Mutating an antibody Fv against a 4Fe-4S ferredoxin-type protein

The starting design is an antibody Fv set against a 4Fe-4S ferredoxin-type domain-containing protein from the TACK group of archaea.

Target, possibly one domain of the protein: MIAYYGYADGSGEYYVAIDFDKCDGCGKCIKKCPQSALELITQFIDLEDKVVVSVSKENRKKIKYICSSCKPDISQPSCAEACDKEAISIIWKPS

Starting heavy and light chains: VH: QVQLKESGPGLVAPSQSLSITCTVSGFSGTLYNVSWIRQPPGKGLEWLGVIVGAGITFYNSAFLSRLSISKDNSKSQVFLKMNSLQTDDTAIYYCVRGMYTPTQVWGAGTTVTVSS VL: DVLMTQTPLSLPVSLGDQASISCRSSQSLQARSGSSDLEWYLQKPGQSPQLLIYKASNRASGVPDRFSGSGSGTDFTLKINRVEAEDLGLYYCFQDYGYVDTFGGGTKLEIK

Predicted complex (target, then binder):
């Protein structure tokens, strides 16, 4: 189960993609996010509660502003870089 | 323009608890990551822990049983509490905003002396 | 926890000398992107520490280009091309790869 948080506009499409099956809830991406945009949540997956990372509710509609400097063609996104499980990634499709 | 100021007790007796407040000024909204670092006299820097904007904490393993970091966003304050002080907890205590970014702000530090 | 070993502990220099400080980590600091989660800090006498280098080789804003960082994985070097009086103080390497961050033991850069 993959959650996508982001936007689409004239500049392109930008998503923080989080694969809840790969995430182990370690929180390294949360520590490394310079905007503190991430939080831990409990998600019901495969008949079990699992602690995973998510974009915080407060920040889900603000990705365009919060993550504006974290496009992969500008800099390495700290959250994706920190994740050893490849659970969090950044999708950037410029127009 | 972001500034950090540590406020602590100065002198604390052994076995008692330390409480230090880091006041963050010059910004609005949810606090960014704030780290605590200490430096004993004549010794090197020691990372104590960090609280992130979501309120999650990460601690130095050596202090895990007696250290807590908390915050109050409405007051723009971050708190360090350390229990069971010993004389080797004497140090300058720093709070730092944005340690995992190139744009860090350090407080000036507050000296805590643990002595009878 | 990651052990950070700095050498030398004391580095006496003359002004204008090149200085070189080594930092070794007990495990790789290399992130999936290939960059290393290694920073260098300078603490001038009577001051709070300041960031010099992040991600092993990137100078922080306002840091003179006589400072350079190199290395990857477990072995890192900070070089100061021509030491000036304002460069004297305590130097620390720092890793933020894992959950627990650690500083190196420090290197005192001082006049001979």

Numbering is sequential along each chain, with no antibody scheme applied. All structures and binding effects here are computed, not measured.

The Fv gathers around the target's helical K31 and K32. Heavy V50, F58 and Y100 pack against K31, which forms a salt bridge with light D101, while K32 pairs with light D37 and D96. To one side, the heavy loops meet target I30 and P34 to S36. To the other, light CDR-L1 and K55 surround target E81. Each design is compared with the parent sequence, meaning the best so far.

1. Let's talk about light S33E with light S35L. The pair doesn't change predicted binding. Both serines hydrogen-bond to target E81. The new glutamate only rests against E81, and the leucine packs on target Q76. Either the packing compensates or those bonds are worth little. The parent sequence stays.

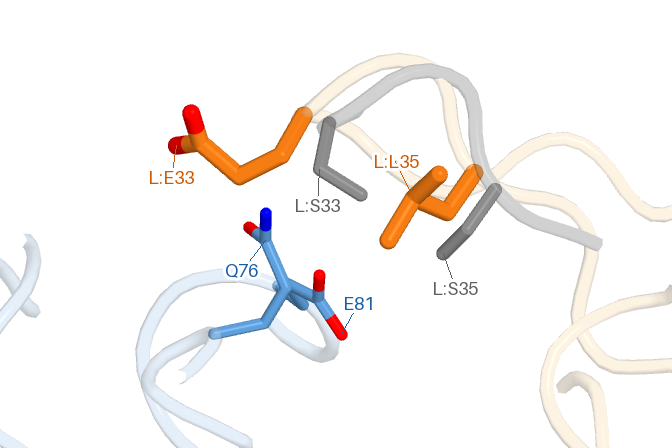
Light S33E and S35L near target Q76 and E81, with old side chains gray, new ones orange and target residues blue. Only one of the repeated predictions is pictured each time, with dashes for its possible hydrogen bonds; the text goes by what most predictions agree on, which may be fewer bonds.

2. Judged against the parent sequence, heavy N33T with light Y99H has a modelled hold that is neither firmer nor looser. Heavy 33 only grazes target S36 either way. Light H99 keeps the tyrosine's packing on target C26 and K28 and trades a backbone hydrogen bond to K31 for a bond to the C26 backbone, plausibly an even exchange. Neither mutation is kept.

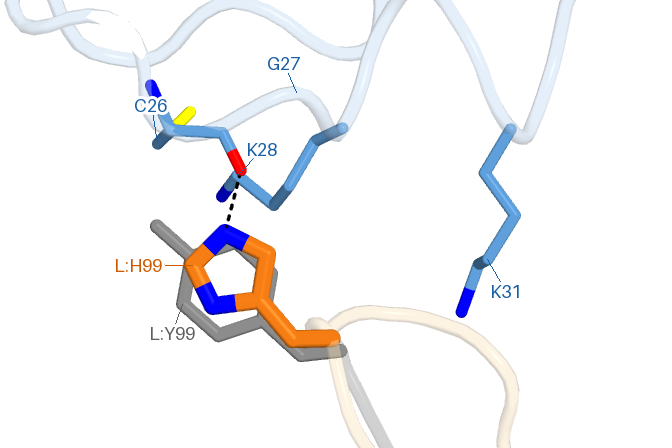
Light Y99H with target C26, G27, K28 and K31.

3. According to the structural model, heavy Y100V with light R32K leaves binding unaffected. The valine gives up the tyrosine's packing on target K31 and K32. The lysine bonds to the target's C83 backbone, whereas arginine bonds to the A80 backbone and lies against D84 and E86. Light Y97 and Y99 also lose hydrogen bonds. The contacts don't explain why this costs nothing, and the parent sequence stands.

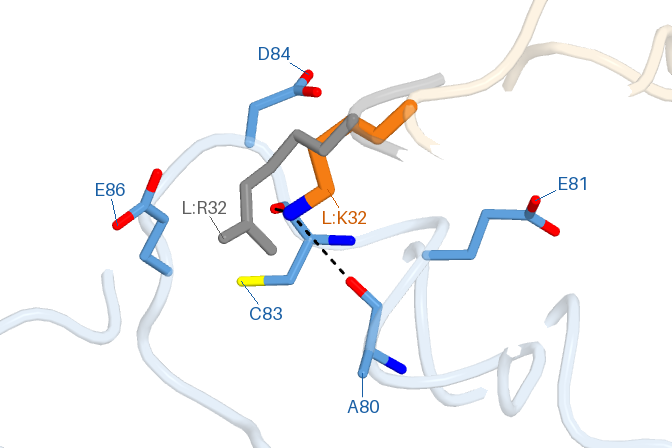
Light R32K with target A80, E81, C83, D84 and E86.

4. Heavy A54W and light R32S, placed in the parent sequence, shift predicted binding unfavorably. Unlike the alanine, the tryptophan hydrogen-bonds to target E39, but neighboring heavy G53 loses its backbone bond to target S36. The serine merely brushes target E81, leaving the acidic D84 and E86 without the arginine. Lost positive charge or added bulk could be responsible, and both mutations are dropped.

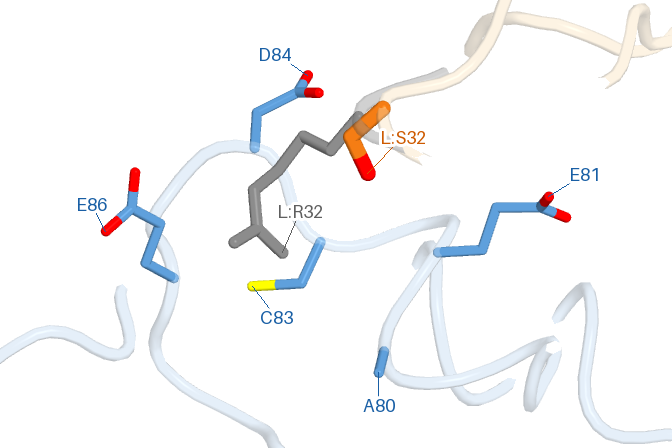
Light R32S with target A80, E81, C83, D84 and E86.

5. In the model, heavy T101M with light S33T seems to bind about as strongly as the parent sequence. Methionine packs on target P34 just as threonine does. Light T33 retains a hydroxyl, the hydrogen bond to target E81 and the packing on Q76. Similar contacts fit the similar result, and neither mutation carries forward.

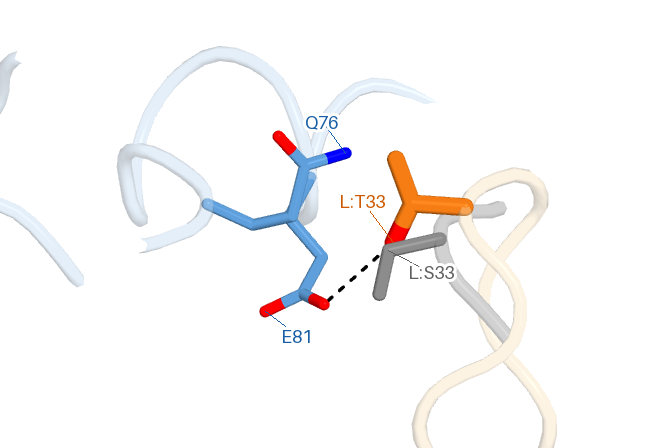
Light S33T beside target Q76 and E81.

6. It seems that heavy G53T is inconsequential for predicted binding. The glycine's backbone bond to target S36 gives way to threonine packing on target I30. Heavy V52 gains contact with target K31, but heavy I56 comes off I30 and light Y97 loses its bond to target D84. This looks like contacts being redistributed, and the glycine stays.

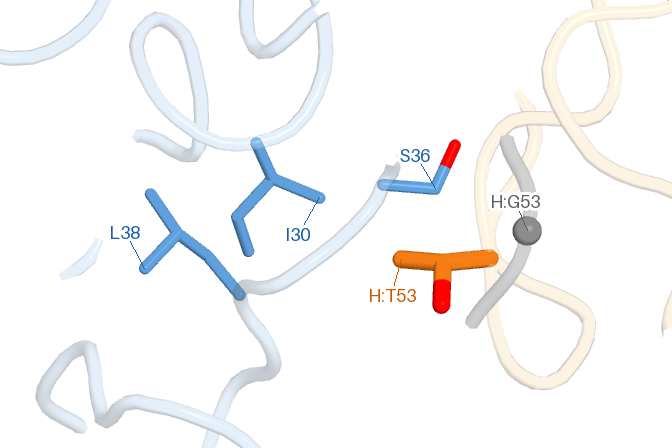
Heavy G53T with target I30, S36 and L38.

7. Now take heavy Y32S with light Y97F. They make no difference to computed binding. Heavy 32 goes from packing on target Q35 to hydrogen-bonding with S36, while heavy G53 loses its own bond there. Without a hydroxyl, light F97 cannot bond to target D84 and just skims K28. Neither tyrosine looks essential, though the parent sequence keeps both.

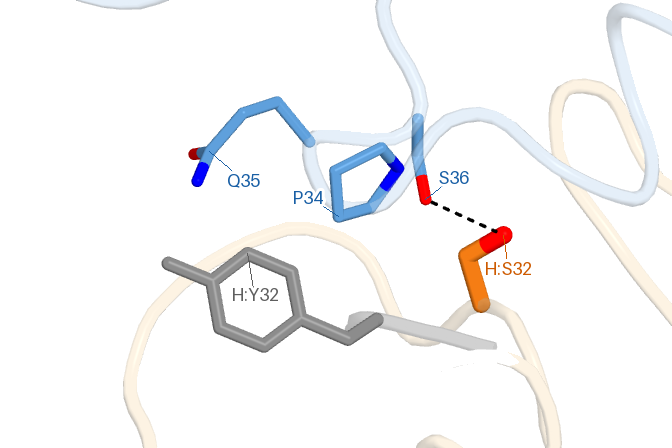
Heavy Y32S beside target P34, Q35 and S36.

8. Against the parent sequence, heavy F58L with heavy Y100E has a far looser predicted hold. Both original rings lie against target K31, and aromatic faces suit a lysine's long aliphatic stem. The mutant has no reliable placement on the target, so its contacts can't be read. Since valine is tolerated at heavy 100 in design 3, I suspect the loss of F58 or the new charge near the acidic light residues. The pair is discarded.

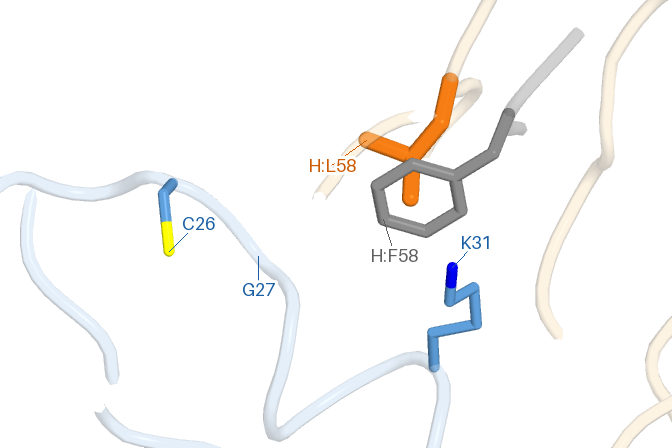
Heavy F58L with target C26, G27 and K31.

9. The model has heavy F58Y with heavy Y100H decreasing binding. Heavy Y58 bonds to the target's G27 backbone in place of packing on K31. The histidine still packs on K31 and K32 and adds a bond to the K31 backbone, while heavy G53 lets go of target S36. The new polar contacts may not repay the lost phenylalanine packing, but neither mutation is isolated. The parent sequence remains.

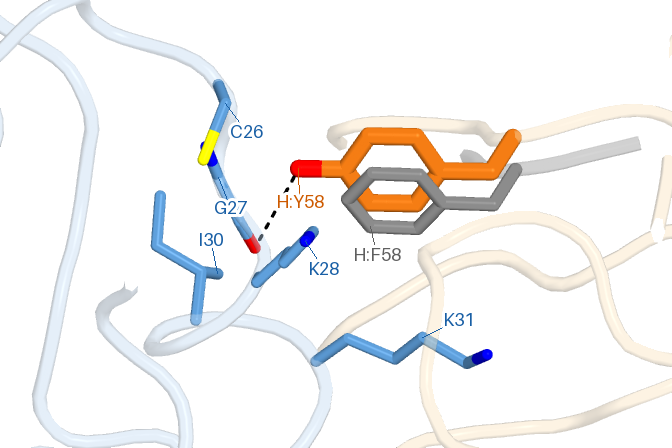
Heavy F58Y with target C26, G27, K28, I30 and K31.

10. Putting heavy T30V and heavy V50F into the parent sequence moves predicted binding the unfavorable way. Heavy 30 hardly reaches target E58 in either form, and heavy 50 packs on K31 in both. Heavy N33 gains a bond to the target's C33 backbone, but the backbone bonds from heavy G53 to S36 and light Y99 to K31 disappear. Perhaps the larger ring crowds the lysine's pocket. Neither is kept.

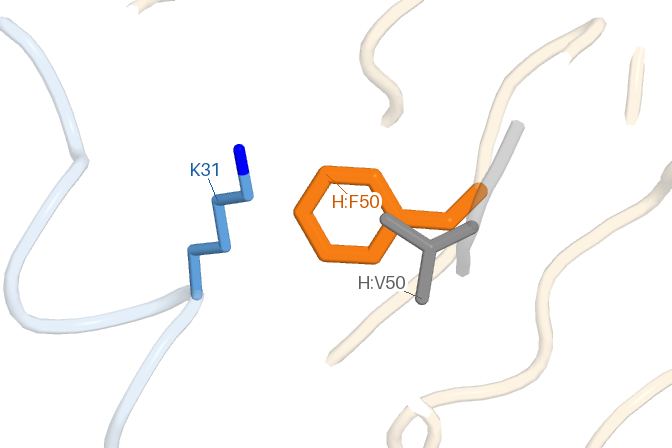
Heavy V50F against target K31.

11. Light S35N with light Y99F appears, by prediction, to bind more strongly than the parent sequence. The asparagine hydrogen-bonds to target E81, as serine does. Phenylalanine preserves the packing on target C26 and K28 and the backbone bond to K31, so the tyrosine hydroxyl looks dispensable. Light Y97 loses its bond to target D84. These contacts don't account for the gain, but this becomes the parent sequence.

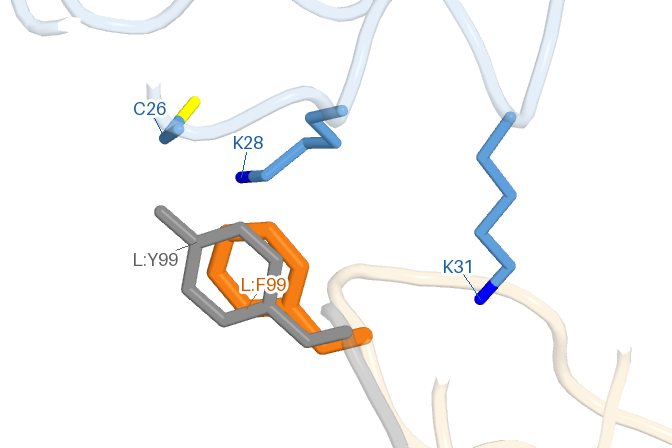
Light Y99F with target C26, K28 and K31.

12. Heavy L31S and light A31H together seem favorable to modelled binding. The leucine is barely in reach of target Q35, S36 and N59, whereas serine sits against S36 and hydrogen-bonds to E58, a sensible match for a polar surface. The histidine keeps the alanine's contact with target E81 and adds a bond to its backbone. Either could supply the gain, and both join the parent sequence.

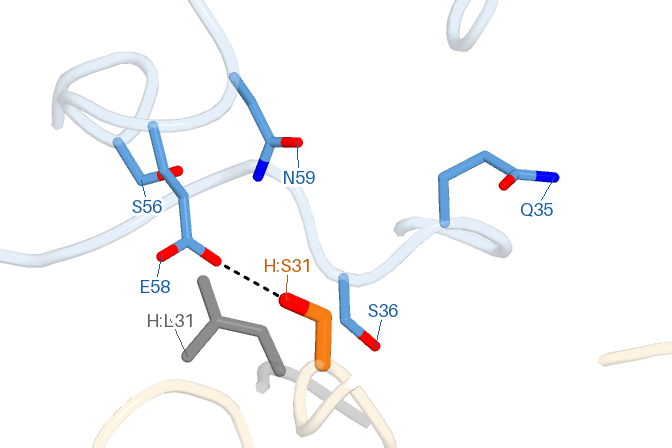
Heavy L31S with target Q35, S36, S56, E58 and N59.

13. Next is light K55Y. It leaves predicted binding where it was. The lysine's salt bridge to target E81 becomes a tyrosine hydrogen bond plus packing, and heavy V50 picks up contact with target K31. Apparently E81 accepts a neutral donor here as readily as a charge. The lysine stays.

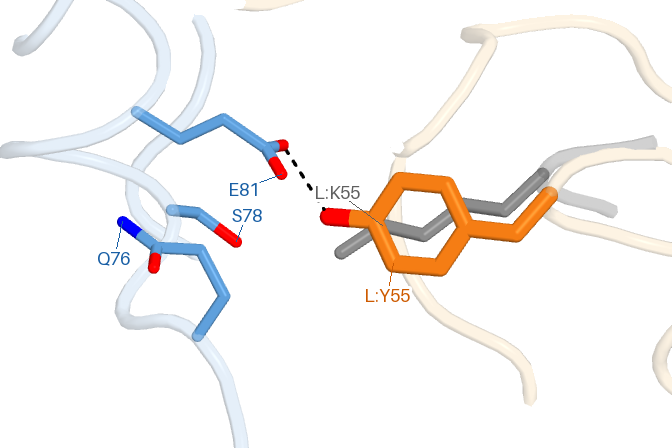
Light K55Y with target Q76, S78 and E81.

14. Compared with the parent sequence, heavy V52T has a firmer computed hold. Valine packs on target I30 and K31. Threonine keeps only I30, while heavy V50 takes up K31. With no new hydrogen bond from the threonine, the reason is uncertain, though a similarly shaped, more polar residue may settle better beside the lysine. This mutation earns the credit alone and enters the parent sequence.

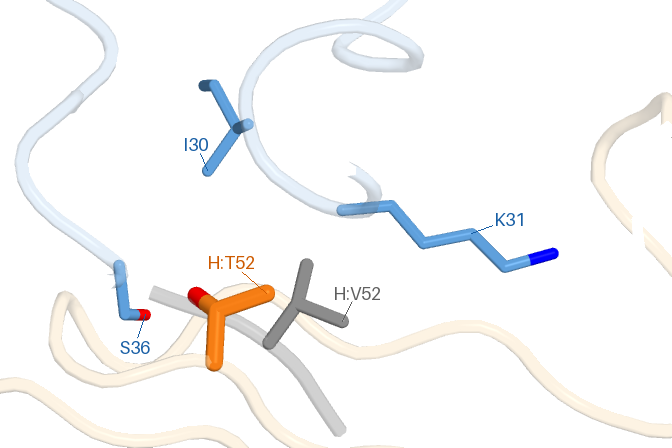
Heavy V52T with target I30, K31 and S36.

15. According to the model, light H31A with light N35S, both returns to starting residues, decreases binding. Serine still hydrogen-bonds to target E81, but alanine only packs there, without the histidine's bond to the backbone. That points toward light H31, although the asparagine may contribute too. The parent sequence keeps both.

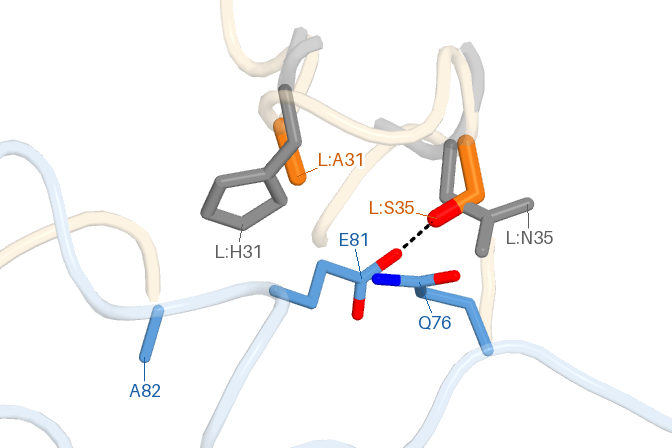
Light H31A and N35S with target Q76, E81 and A82.

16. Heavy F58L and light D37S, added to the parent sequence, shift predicted binding very unfavorably. Leucine still touches target K31 but lacks the ring's contact with G27. Serine reduces the salt bridge with target K32 to a hydrogen bond. Light K55 also loses its salt bridge to target E81, and heavy S31 exchanges a bond to target N59 for backbone bonds at Q35 and S36. F58L is shared with design 8, which makes it a suspect, but the lost charge could matter as much. Both are dropped.

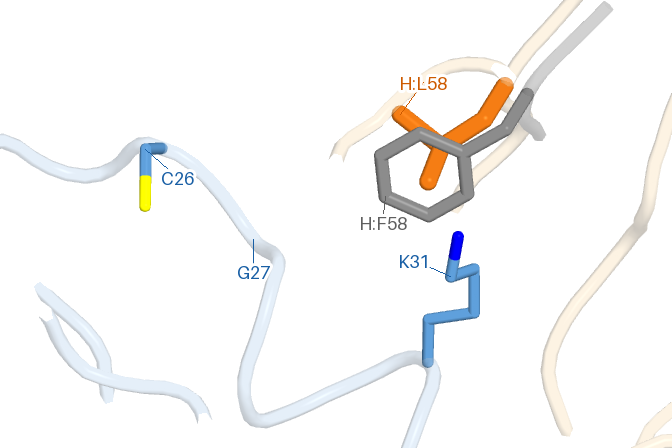
Heavy F58L beside target C26, G27 and K31.

The best overall is design 14, which carries heavy L31S and V52T and light A31H, S35N and Y99F. Its modelled interface is confident, and it is predicted to bind far better than the start.

Final sequences: VH: QVQLKESGPGLVAPSQSLSITCTVSGFSGTSYNVSWIRQPPGKGLEWLGVITGAGITFYNSAFLSRLSISKDNSKSQVFLKMNSLQTDDTAIYYCVRGMYTPTQVWGAGTTVTVSS VL: DVLMTQTPLSLPVSLGDQASISCRSSQSLQHRSGNSDLEWYLQKPGQSPQLLIYKASNRASGVPDRFSGSGSGTDFTLKINRVEAEDLGLYYCFQDYGFVDTFGGGTKLEIK

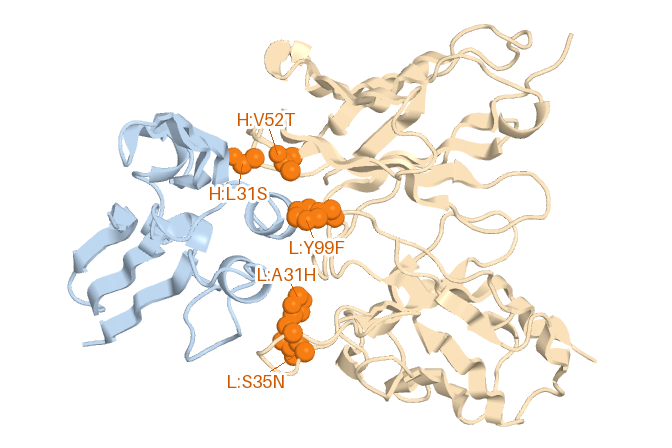
The whole final complex, with the target pale blue, the binder pale orange and side chains that differ from the start as orange spheres.

So what does this target want? The predictions favor enclosing its K31 and K32 with both packing and negative charge: heavy F58, a compact heavy V50 and light F99 alongside, with light D101, D37 and D96 forming salt bridges. At target E81 they favor hydrogen-bond donors, particularly light H31 and N35 together, with lysine or tyrosine at light 55. On the heavy side, they favor threonine at 52 against target I30 and a small polar residue at 31 facing E58 and N59. Heavy 32 and 101 and light 33 and 97 appear forgiving.

The changes to avoid all come from paired mutations, so individual blame is tentative. They are replacing heavy F58, putting glutamate at heavy 100, adding bulk at heavy 50 or 54, and removing the charge from light D37 or R32.